Fitting a helical minibinder to the epsilon subunit of CO dehydrogenase/acetyl-CoA synthase

A surface that mixes aromatic rings, charged side chains and exposed backbone sets a binder two tasks: to cover the nonpolar groups, and to supply partners for the polar groups it takes away from water. Such a surface was the site here, on the epsilon subunit of the CO dehydrogenase/acetyl-CoA synthase complex from Methanospirillum.

Target sequence: MAGDDSWIRAEMGGTSHASVIGKPEVIVALLNRVKRPIFIIGHEIAATSPDCESLTGFISTVSRVRHIPVLGTSPAVKGLISHGISIEAIMGGMEIADRLRDPEWKGFDNLGQYDLVLFAAIPYSFCWTILSGLRNSAPHLNTINLNRKYQPHATWSFGNIAVDPWKKQLQAAAVLLENGEKHV

Starting minibinder, 67 residues: MTEKQEKYYEEFRENFRFIKEDSKYAPLSLEELKEEFISALKDMSSSIPEEEAEELWKRFLKDIKER

Predicted structure:
Amino acid sequence: MAGDDSWIRAEMGGTSHASVIGKPEVIVALLNRVKRPIFIIGHEIAATSPDCESLTGFISTVSRVRHIPVLGTSPAVKGLISHGISIEAIMGGMEIADRLRDPEWKGFDNLGQYDLVLFAAIPYSFCWTILSGLRNSAPHLNTINLNRKYQPHATWSFGNIAVDPWKKQLQAAAVLLENGEKHV
Amino acid sequence: MTEKQEKYYEEFRENFRFIKEDSKYAPLSLEELKEEFISALKDMSSSIPEEEAEELWKRFLKDIKER
């Protein structure tokens, strides 16, 4: 009885929880199926930690080869620009979440609502709140949490993965996506 | 505070225990929880001045102490 973690029980019995990304092919398959993906990147992208380098490398490669727009929050702009990443829009996390819930929103390019969001570098508690709201109010939308810490309300998330295997999965996914572009 | 900042503050106050459990933040010190709270505010709409963020944290501490 003592040793039960309440968060483990809350994830059982029909509690909303993300599928765990166990291999890089999961990310590749999701991006190959969707029509309007978008990256949403927070201020933690400006950190100089190994976690930040893994994310910036993935975002830079994948946004370029798959033509995926990148939205940054205002404090993320410096980090994204310093890595040569083009920024489609600058917007706060609550504002973009409200746009993603709105079935009438036509996106930043007026070509339609997004169908996949890849979240990275947003502080855990804020990302948790955004994902919880989207899970409840945007059923058309799939979400990927690219951060290493598990987000239960995403569609797909890493599951508290250590830094080194996380870096390897992101790098492998970027290579696979780059190779797939070559043969289409 | 804007309406969206107030909404986030209310969501954080209401859910911080679940957020801690889901994130495995159980050993977080109060200072670490403060850093997480202030960090979240950076990614909201228009920036919130640092002084205002500190006052909002003091409000949070008062709210949870008063139960």

All structures and outcomes came from computed predictions, compared design against design, and none was measured. Each step changed binder residues in the running best, which was initially the starting design.

The first step put leucine in place of Asn15, a residue of the binder's first helix that rested on the target's Trp128. The modelled interface deteriorated. Leu15 reached the target's Tyr124 and Ser125 as well, but the binder's Ile19 lost touch with Ser125 and Trp128, suggesting that the two side chains competed for one patch.

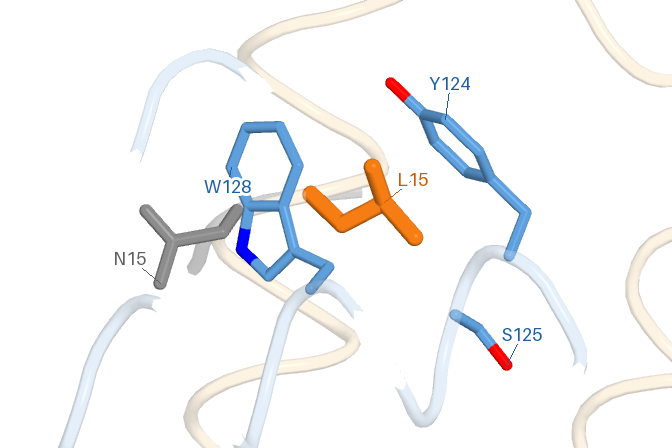
Leucine in place of Asn15 near target Tyr124, Ser125 and Trp128, with the old binder overlaid on the new pose (old side chain gray, new orange, target blue). Dashes in these pictures mark polar contacts in a single prediction; the text goes by what most predictions agree on, which may be fewer bonds.

One helical turn along, leucine was tried in place of Ile19, which touched the target's Tyr124, Ser125 and Trp128. This was a far better predicted binder and became the running best. Leu19 kept Ser125 and Trp128 while the binder shifted, its Tyr8 gaining a hydrogen bond to the target's Asp98 and its Phe12 meeting the target's Phe126. Leucine branches farther from the backbone than isoleucine and suits a helix better, which may have let the whole helix settle.

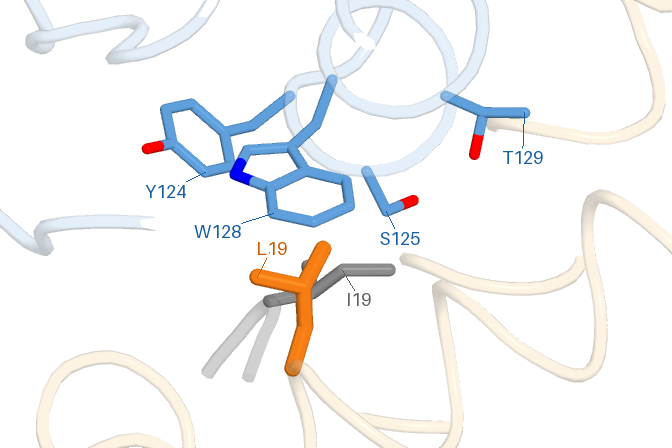
Leucine in place of Ile19, with target Tyr124, Ser125, Trp128 and Thr129.

The third step combined glycine in place of Glu11, arginine in place of Ser23, tyrosine in place of Glu36 and isoleucine in place of Ala40. Glu11 formed a salt bridge with the target's Arg101, and Ser23, in a loop, had no steady partner. From the second helix, Glu36 hydrogen-bonded to the target's Tyr124 and Ser125, and Ala40 touched its Phe126. The modelled interface deteriorated sharply, and the binder could no longer be placed reliably. Losing the glutamates' polar bonds was a plausible cause, though no change was isolated.

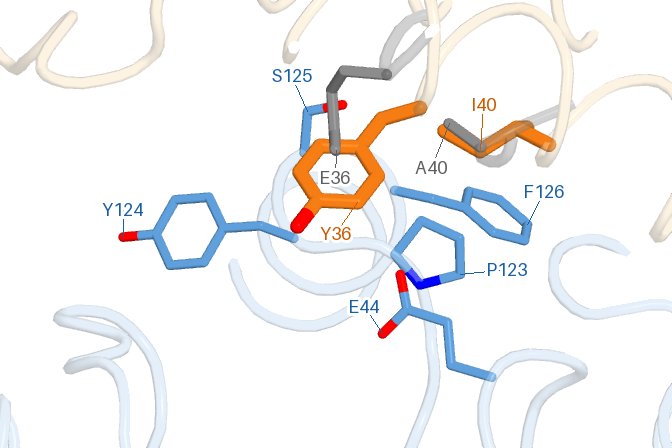
Tyrosine in place of Glu36 and isoleucine in place of Ala40, with target Glu44 and Pro123 through Phe126.

Next came glutamate in place of Asp43. This second-helix aspartate sat among the target's Gly42, His43, Thr73 and Phe126, hydrogen-bonding to Thr73 and the His43 backbone, while its own backbone bonded to that of the target's Gly93. The variant was a far poorer predicted binder, with no dependable pose. Since the charge was unchanged, the extra methylene probably carried the carboxylate past its partners.

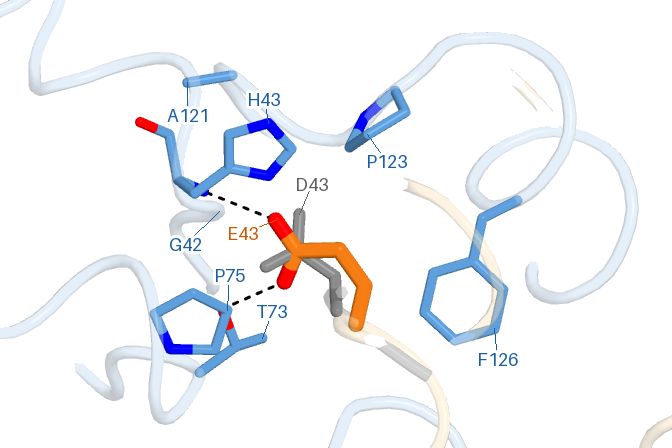
Glutamate in place of Asp43, with target Gly42, His43, Thr73 and Phe126.

Lysine in place of Asp43 brought a positive charge to the same contacts with the target's His43 and Thr73. The modelled interface deteriorated greatly, leaving the binder's position uncertain. Lysine is long and its charged amine cannot accept hydrogen bonds, so it likely matched neither the shape nor the chemistry of this niche.

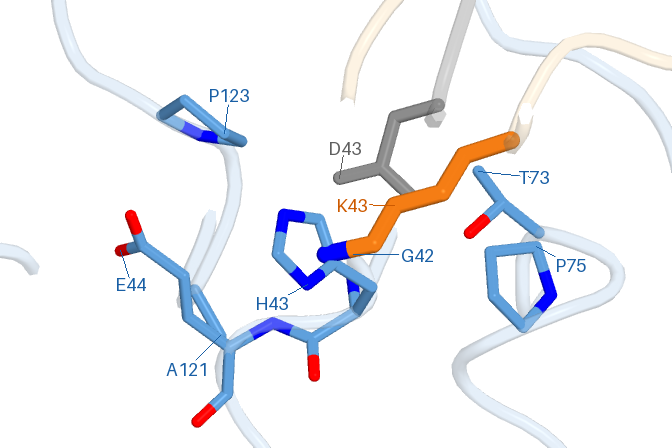
Lysine in place of Asp43, overlaid on the earlier pose near target Gly42, His43, Glu44 and Thr73.

The sixth step introduced histidine in place of Phe12, tyrosine in place of Lys24, tyrosine in place of Ser39 and arginine in place of Ser45. Phe12 lay against the target's Ser125 and Phe126, Lys24 had no regular partner, and Ser39 and Ser45 hydrogen-bonded to the target's His43 and Glu95, respectively. Predicted binding was about level, and the running best stood. In a shifted pose, Tyr24 met the target's Glu44 and Ala47 and Tyr39 its His43 and Pro75, but His12 lost steady contact and Arg45 only grazed the surface. Gains and losses may have cancelled.

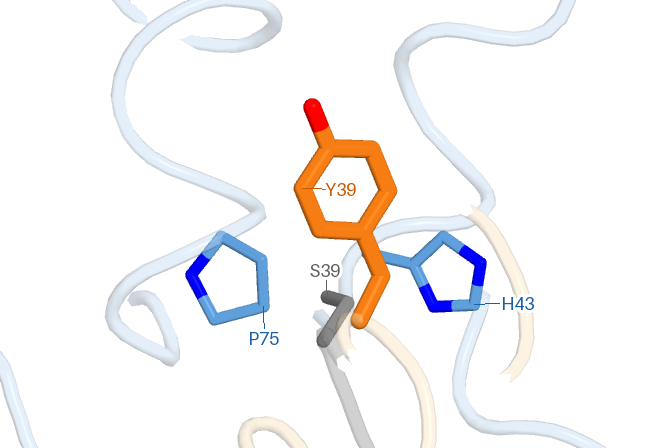
Tyrosine in place of Ser39 near target His43 and Pro75, with the old binder overlaid on the new pose.

Leucine then went in place of Glu11, the first-helix residue that touched the target's Met94 and Thr129 and paired with its Arg101. A much poorer predicted binder resulted. The binder moved, and Leu11 lay against the target's Trp7 instead. The salt bridge, which leucine cannot form, had probably helped hold the helix in register.

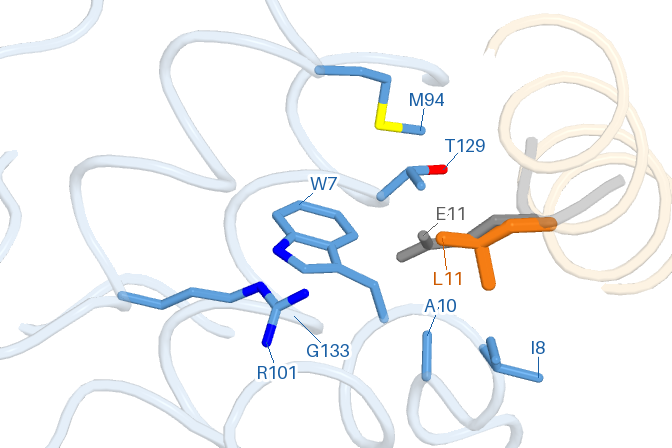
Leucine in place of Glu11, with target Trp7, Met94, Arg101 and Thr129.

The eighth step put arginine in place of Glu36, which hydrogen-bonded to the target's backbone at Tyr124 and Ser125 and to the Ser125 side chain. The modelled interface deteriorated severely, and no trustworthy pose emerged. Those target residues begin a helix, where free backbone NH groups favor a negative acceptor, so a positive donor was probably a mismatch.

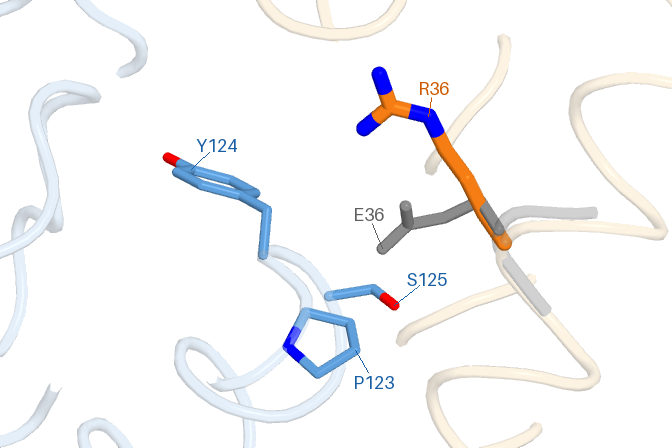
Arginine in place of Glu36, overlaid on the earlier pose near target Pro123, Tyr124 and Ser125.

Isoleucine was then tried in place of Asp43, the partner of the target's His43 backbone and Thr73. It gave a far poorer predicted binder whose placement was unresolved. A nonpolar side chain would presumably cover these polar groups without replacing their hydrogen bonds.

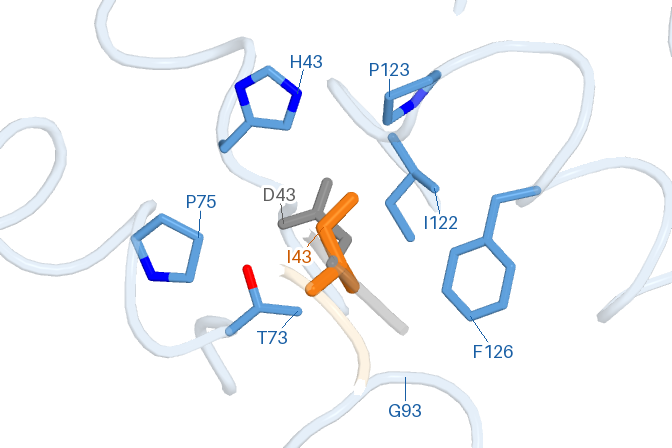
Isoleucine in place of Asp43, overlaid on the earlier pose near target His43, Thr73, Gly93 and Phe126.

The tenth step put glutamate in place of Asp22, a loop residue that only brushed the target's own Glu11. The modelled interface deteriorated greatly, with no reliable arrangement of the chains. So faint a contact did not explain so large an effect.

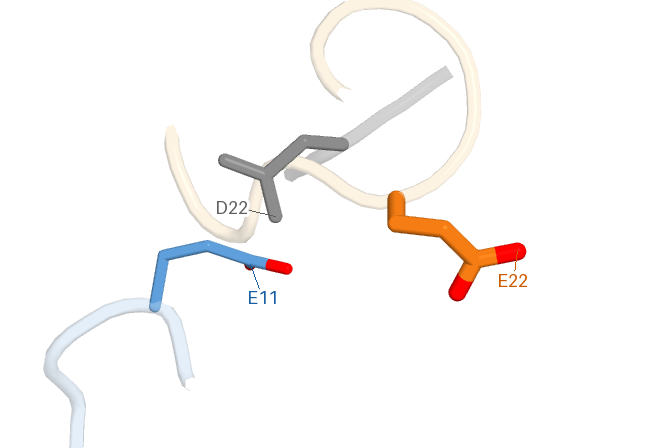
Glutamate in place of Asp22, overlaid on the earlier pose near target Glu11.

The next step joined alanine in place of Leu19, glutamine in place of Lys24, alanine in place of Glu36 and isoleucine in place of Met44. Lys24 lacked a steady partner, but Leu19 touched the target's Ser125 and Trp128, Glu36 bonded to its Tyr124 and Ser125, and Met44 lay on its Met94 and Phe126. This was a much poorer predicted binder, without a settled pose. The alanines likely removed both packing and hydrogen bonds, though the effects of the changes could not be separated.

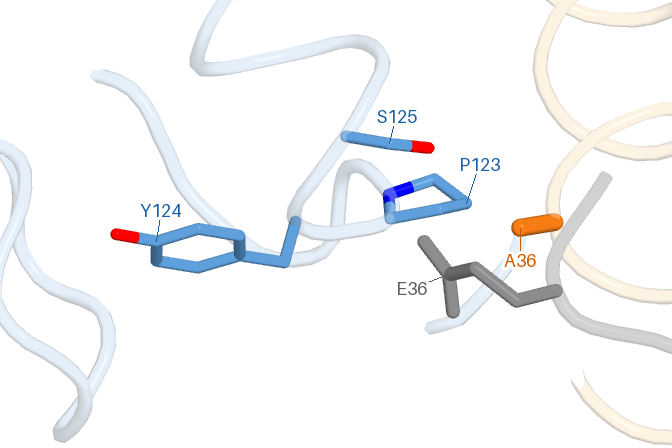
Alanine in place of Glu36, overlaid on the earlier pose near target Pro123, Tyr124 and Ser125.

The twelfth step brought tyrosine in place of Phe12, glutamate in place of Leu19, and arginine in place of both Ala40 and Met44. Leu19 rested on the target's Trp128, and the other three on its Phe126. The modelled interface deteriorated steeply, and the pose became uncertain. Crowding charged groups against aromatic surface may have been costly, but no single change could be blamed.

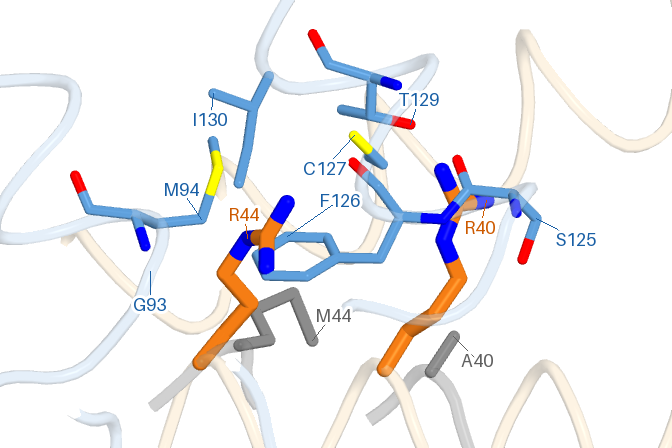
Arginine in place of Met44 and Ala40, overlaid on the earlier pose near target Met94, Ser125, Phe126 and Thr129.

Then came lysine in place of Glu3, tyrosine in place of Phe12, arginine in place of Phe18 and threonine in place of Ala40. Glu3 made no steady contact, while Phe12 touched the target's Ser125 and Phe126, Phe18 its Trp128 and Ala40 its Phe126. The modelled interface improved, and all four changes entered the running best. Tyr12 kept the ring contacts and added a hydrogen bond to Ser125, Arg18 lay on Trp128, Thr40 stayed on Phe126, and Lys3 remained free. The binder's Asn15 also gained a hydrogen bond to the target's Ser132. Adding polar bonds while preserving packing probably helped, though the credit belonged to the set.

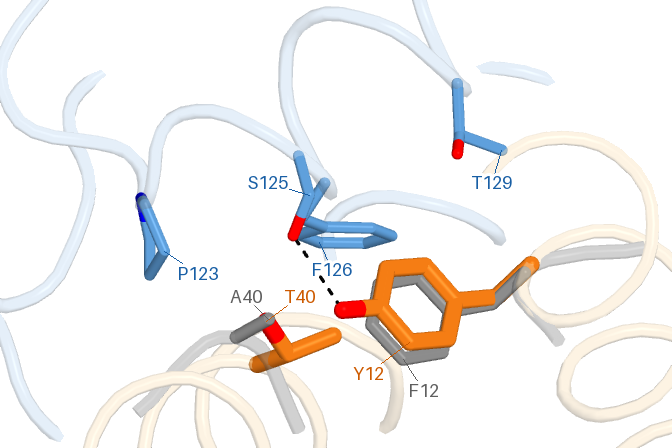
Tyrosine in place of Phe12 and threonine in place of Ala40, with target Pro123, Ser125, Phe126 and Thr129.

The fourteenth step put aspartate in place of Ser45, which hydrogen-bonded to the target's Glu95 from the loop after the second helix. The result was a better predicted binder and the new running best. Asp45 had no lasting partner on the target, so the contacts left the gain unexplained.

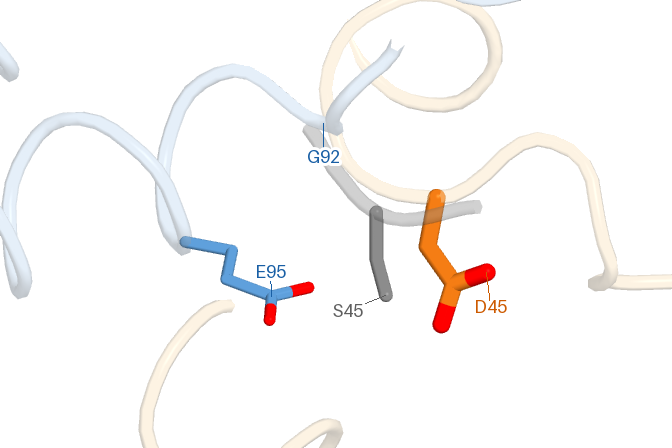
Aspartate in place of Ser45, with target Gly92 and Glu95.

Serine in place of Phe16 was next combined with methionine in place of Arg18 and phenylalanine in place of both Leu19 and Met44. Phe16 touched the target's Ser125, Arg18 its Trp128 and Ser132, Leu19 its Tyr124, Ser125 and Trp128, and Met44 its Met94 and Phe126. The modelled interface deteriorated sharply, with no credible pose. The new rings may have been too bulky, or the contacts of Phe16 and Arg18 may have been missed.

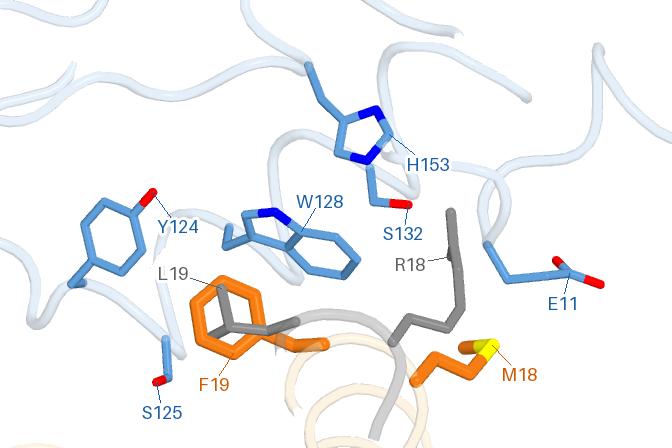
Phenylalanine in place of Leu19 and methionine in place of Arg18, with target Tyr124, Ser125, Trp128 and Ser132.

The sixteenth step put leucine in place of Phe16, phenylalanine in place of Glu36, glycine in place of Ser39 and glutamate in place of Asp43. Phe16 touched the target's Ser125, Glu36 bonded to its Tyr124 and Ser125, and Ser39 and Asp43 bonded to its His43. The variant was a far poorer predicted binder and could not be positioned with confidence. Glu43 had been very damaging alone and may have sufficed here.

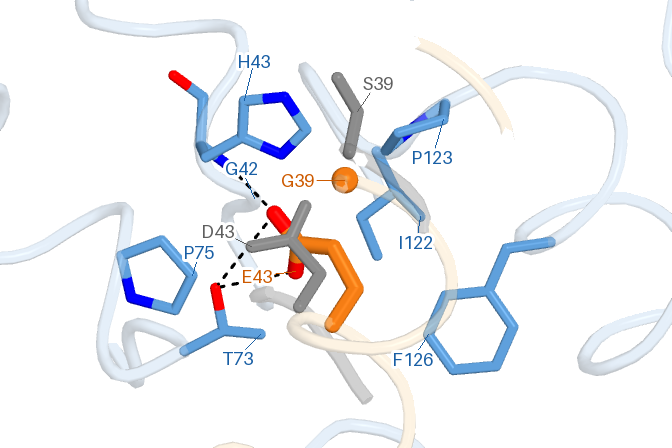
Glutamate in place of Asp43 and glycine in place of Ser39, with target Gly42, His43, Thr73 and Pro123.

Aspartate was then tried in place of Lys42, a second-helix residue in glancing contact with the target's Pro75. The modelled interface deteriorated greatly. Asp42 settled against Pro75, but the binder shifted, parting its Tyr8 from the target's Asp98 and its Glu11 from the target's Met94. Another negative charge near the binder's Asp43 and Asp45 may have disturbed the fit.

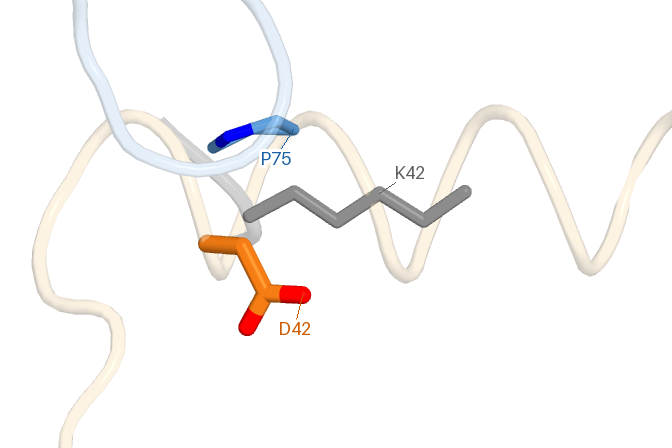
Aspartate in place of Lys42, with target Pro75.

The eighteenth step put isoleucine in place of Glu11, which touched the target's Met94 and formed the salt bridge to its Arg101. This made a much poorer predicted binder. Ile11 moved onto the target's Ser125 and Phe126, and the binder's Tyr8 and Tyr12 lost their hydrogen bonds to the target. As with leucine here, removing the charge pair seemed to let the helix slide.

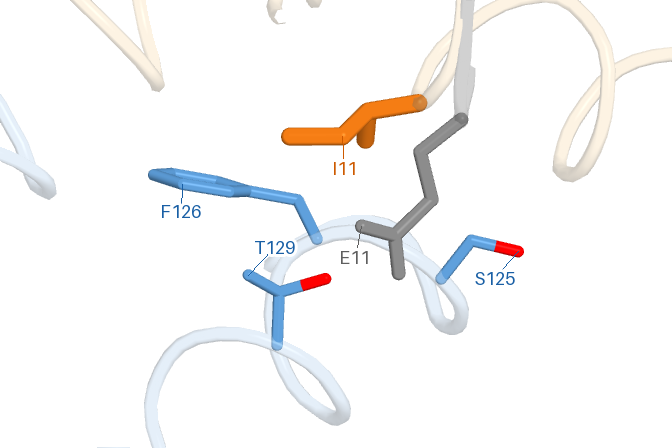
Isoleucine in place of Glu11 near target Ser125, Phe126 and Thr129, with the old binder overlaid on the new pose.

The best design overall came from the fourteenth step and carried Lys3, Tyr12, Arg18, Leu19, Thr40 and Asp45. It was a far better predicted binder than the starting design, with a confidently modelled interface.

Final sequence: MTKKQEKYYEEYRENFRRLKEDSKYAPLSLEELKEEFISTLKDMDSSIPEEEAEELWKRFLKDIKER

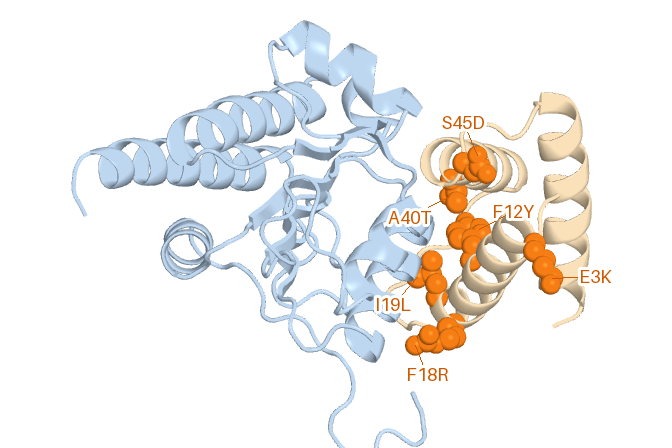
The final complex, with the target pale blue, the binder pale orange and side chains that differ from the start as orange spheres.

Taken together, the predictions favored three well-placed carboxylates on the binder: Glu11 opposite the target's Arg101, Glu36 at the backbone of its Tyr124 and Ser125, and the short Asp43 beside its His43 and Thr73. Around these they favored close packing, with leucine rather than isoleucine at binder position 19 against the target's Trp128, and Met44, never changed alone, on its Met94 and Phe126. The binder's Tyr8, Asn15 and Ser39 supplied hydrogen bonds to the target's Asp98, Ser132 and His43, respectively. Tyr12, Arg18 and Thr40 of the binder suited the aromatic patch as part of a group, and Asp45 was favored for no evident reason. The predictions argued against nonpolar replacements at binder positions 11, 15 and 43, reversed charges at 36, 42 and 43, and even the small extension from aspartate to glutamate at 22 or 43.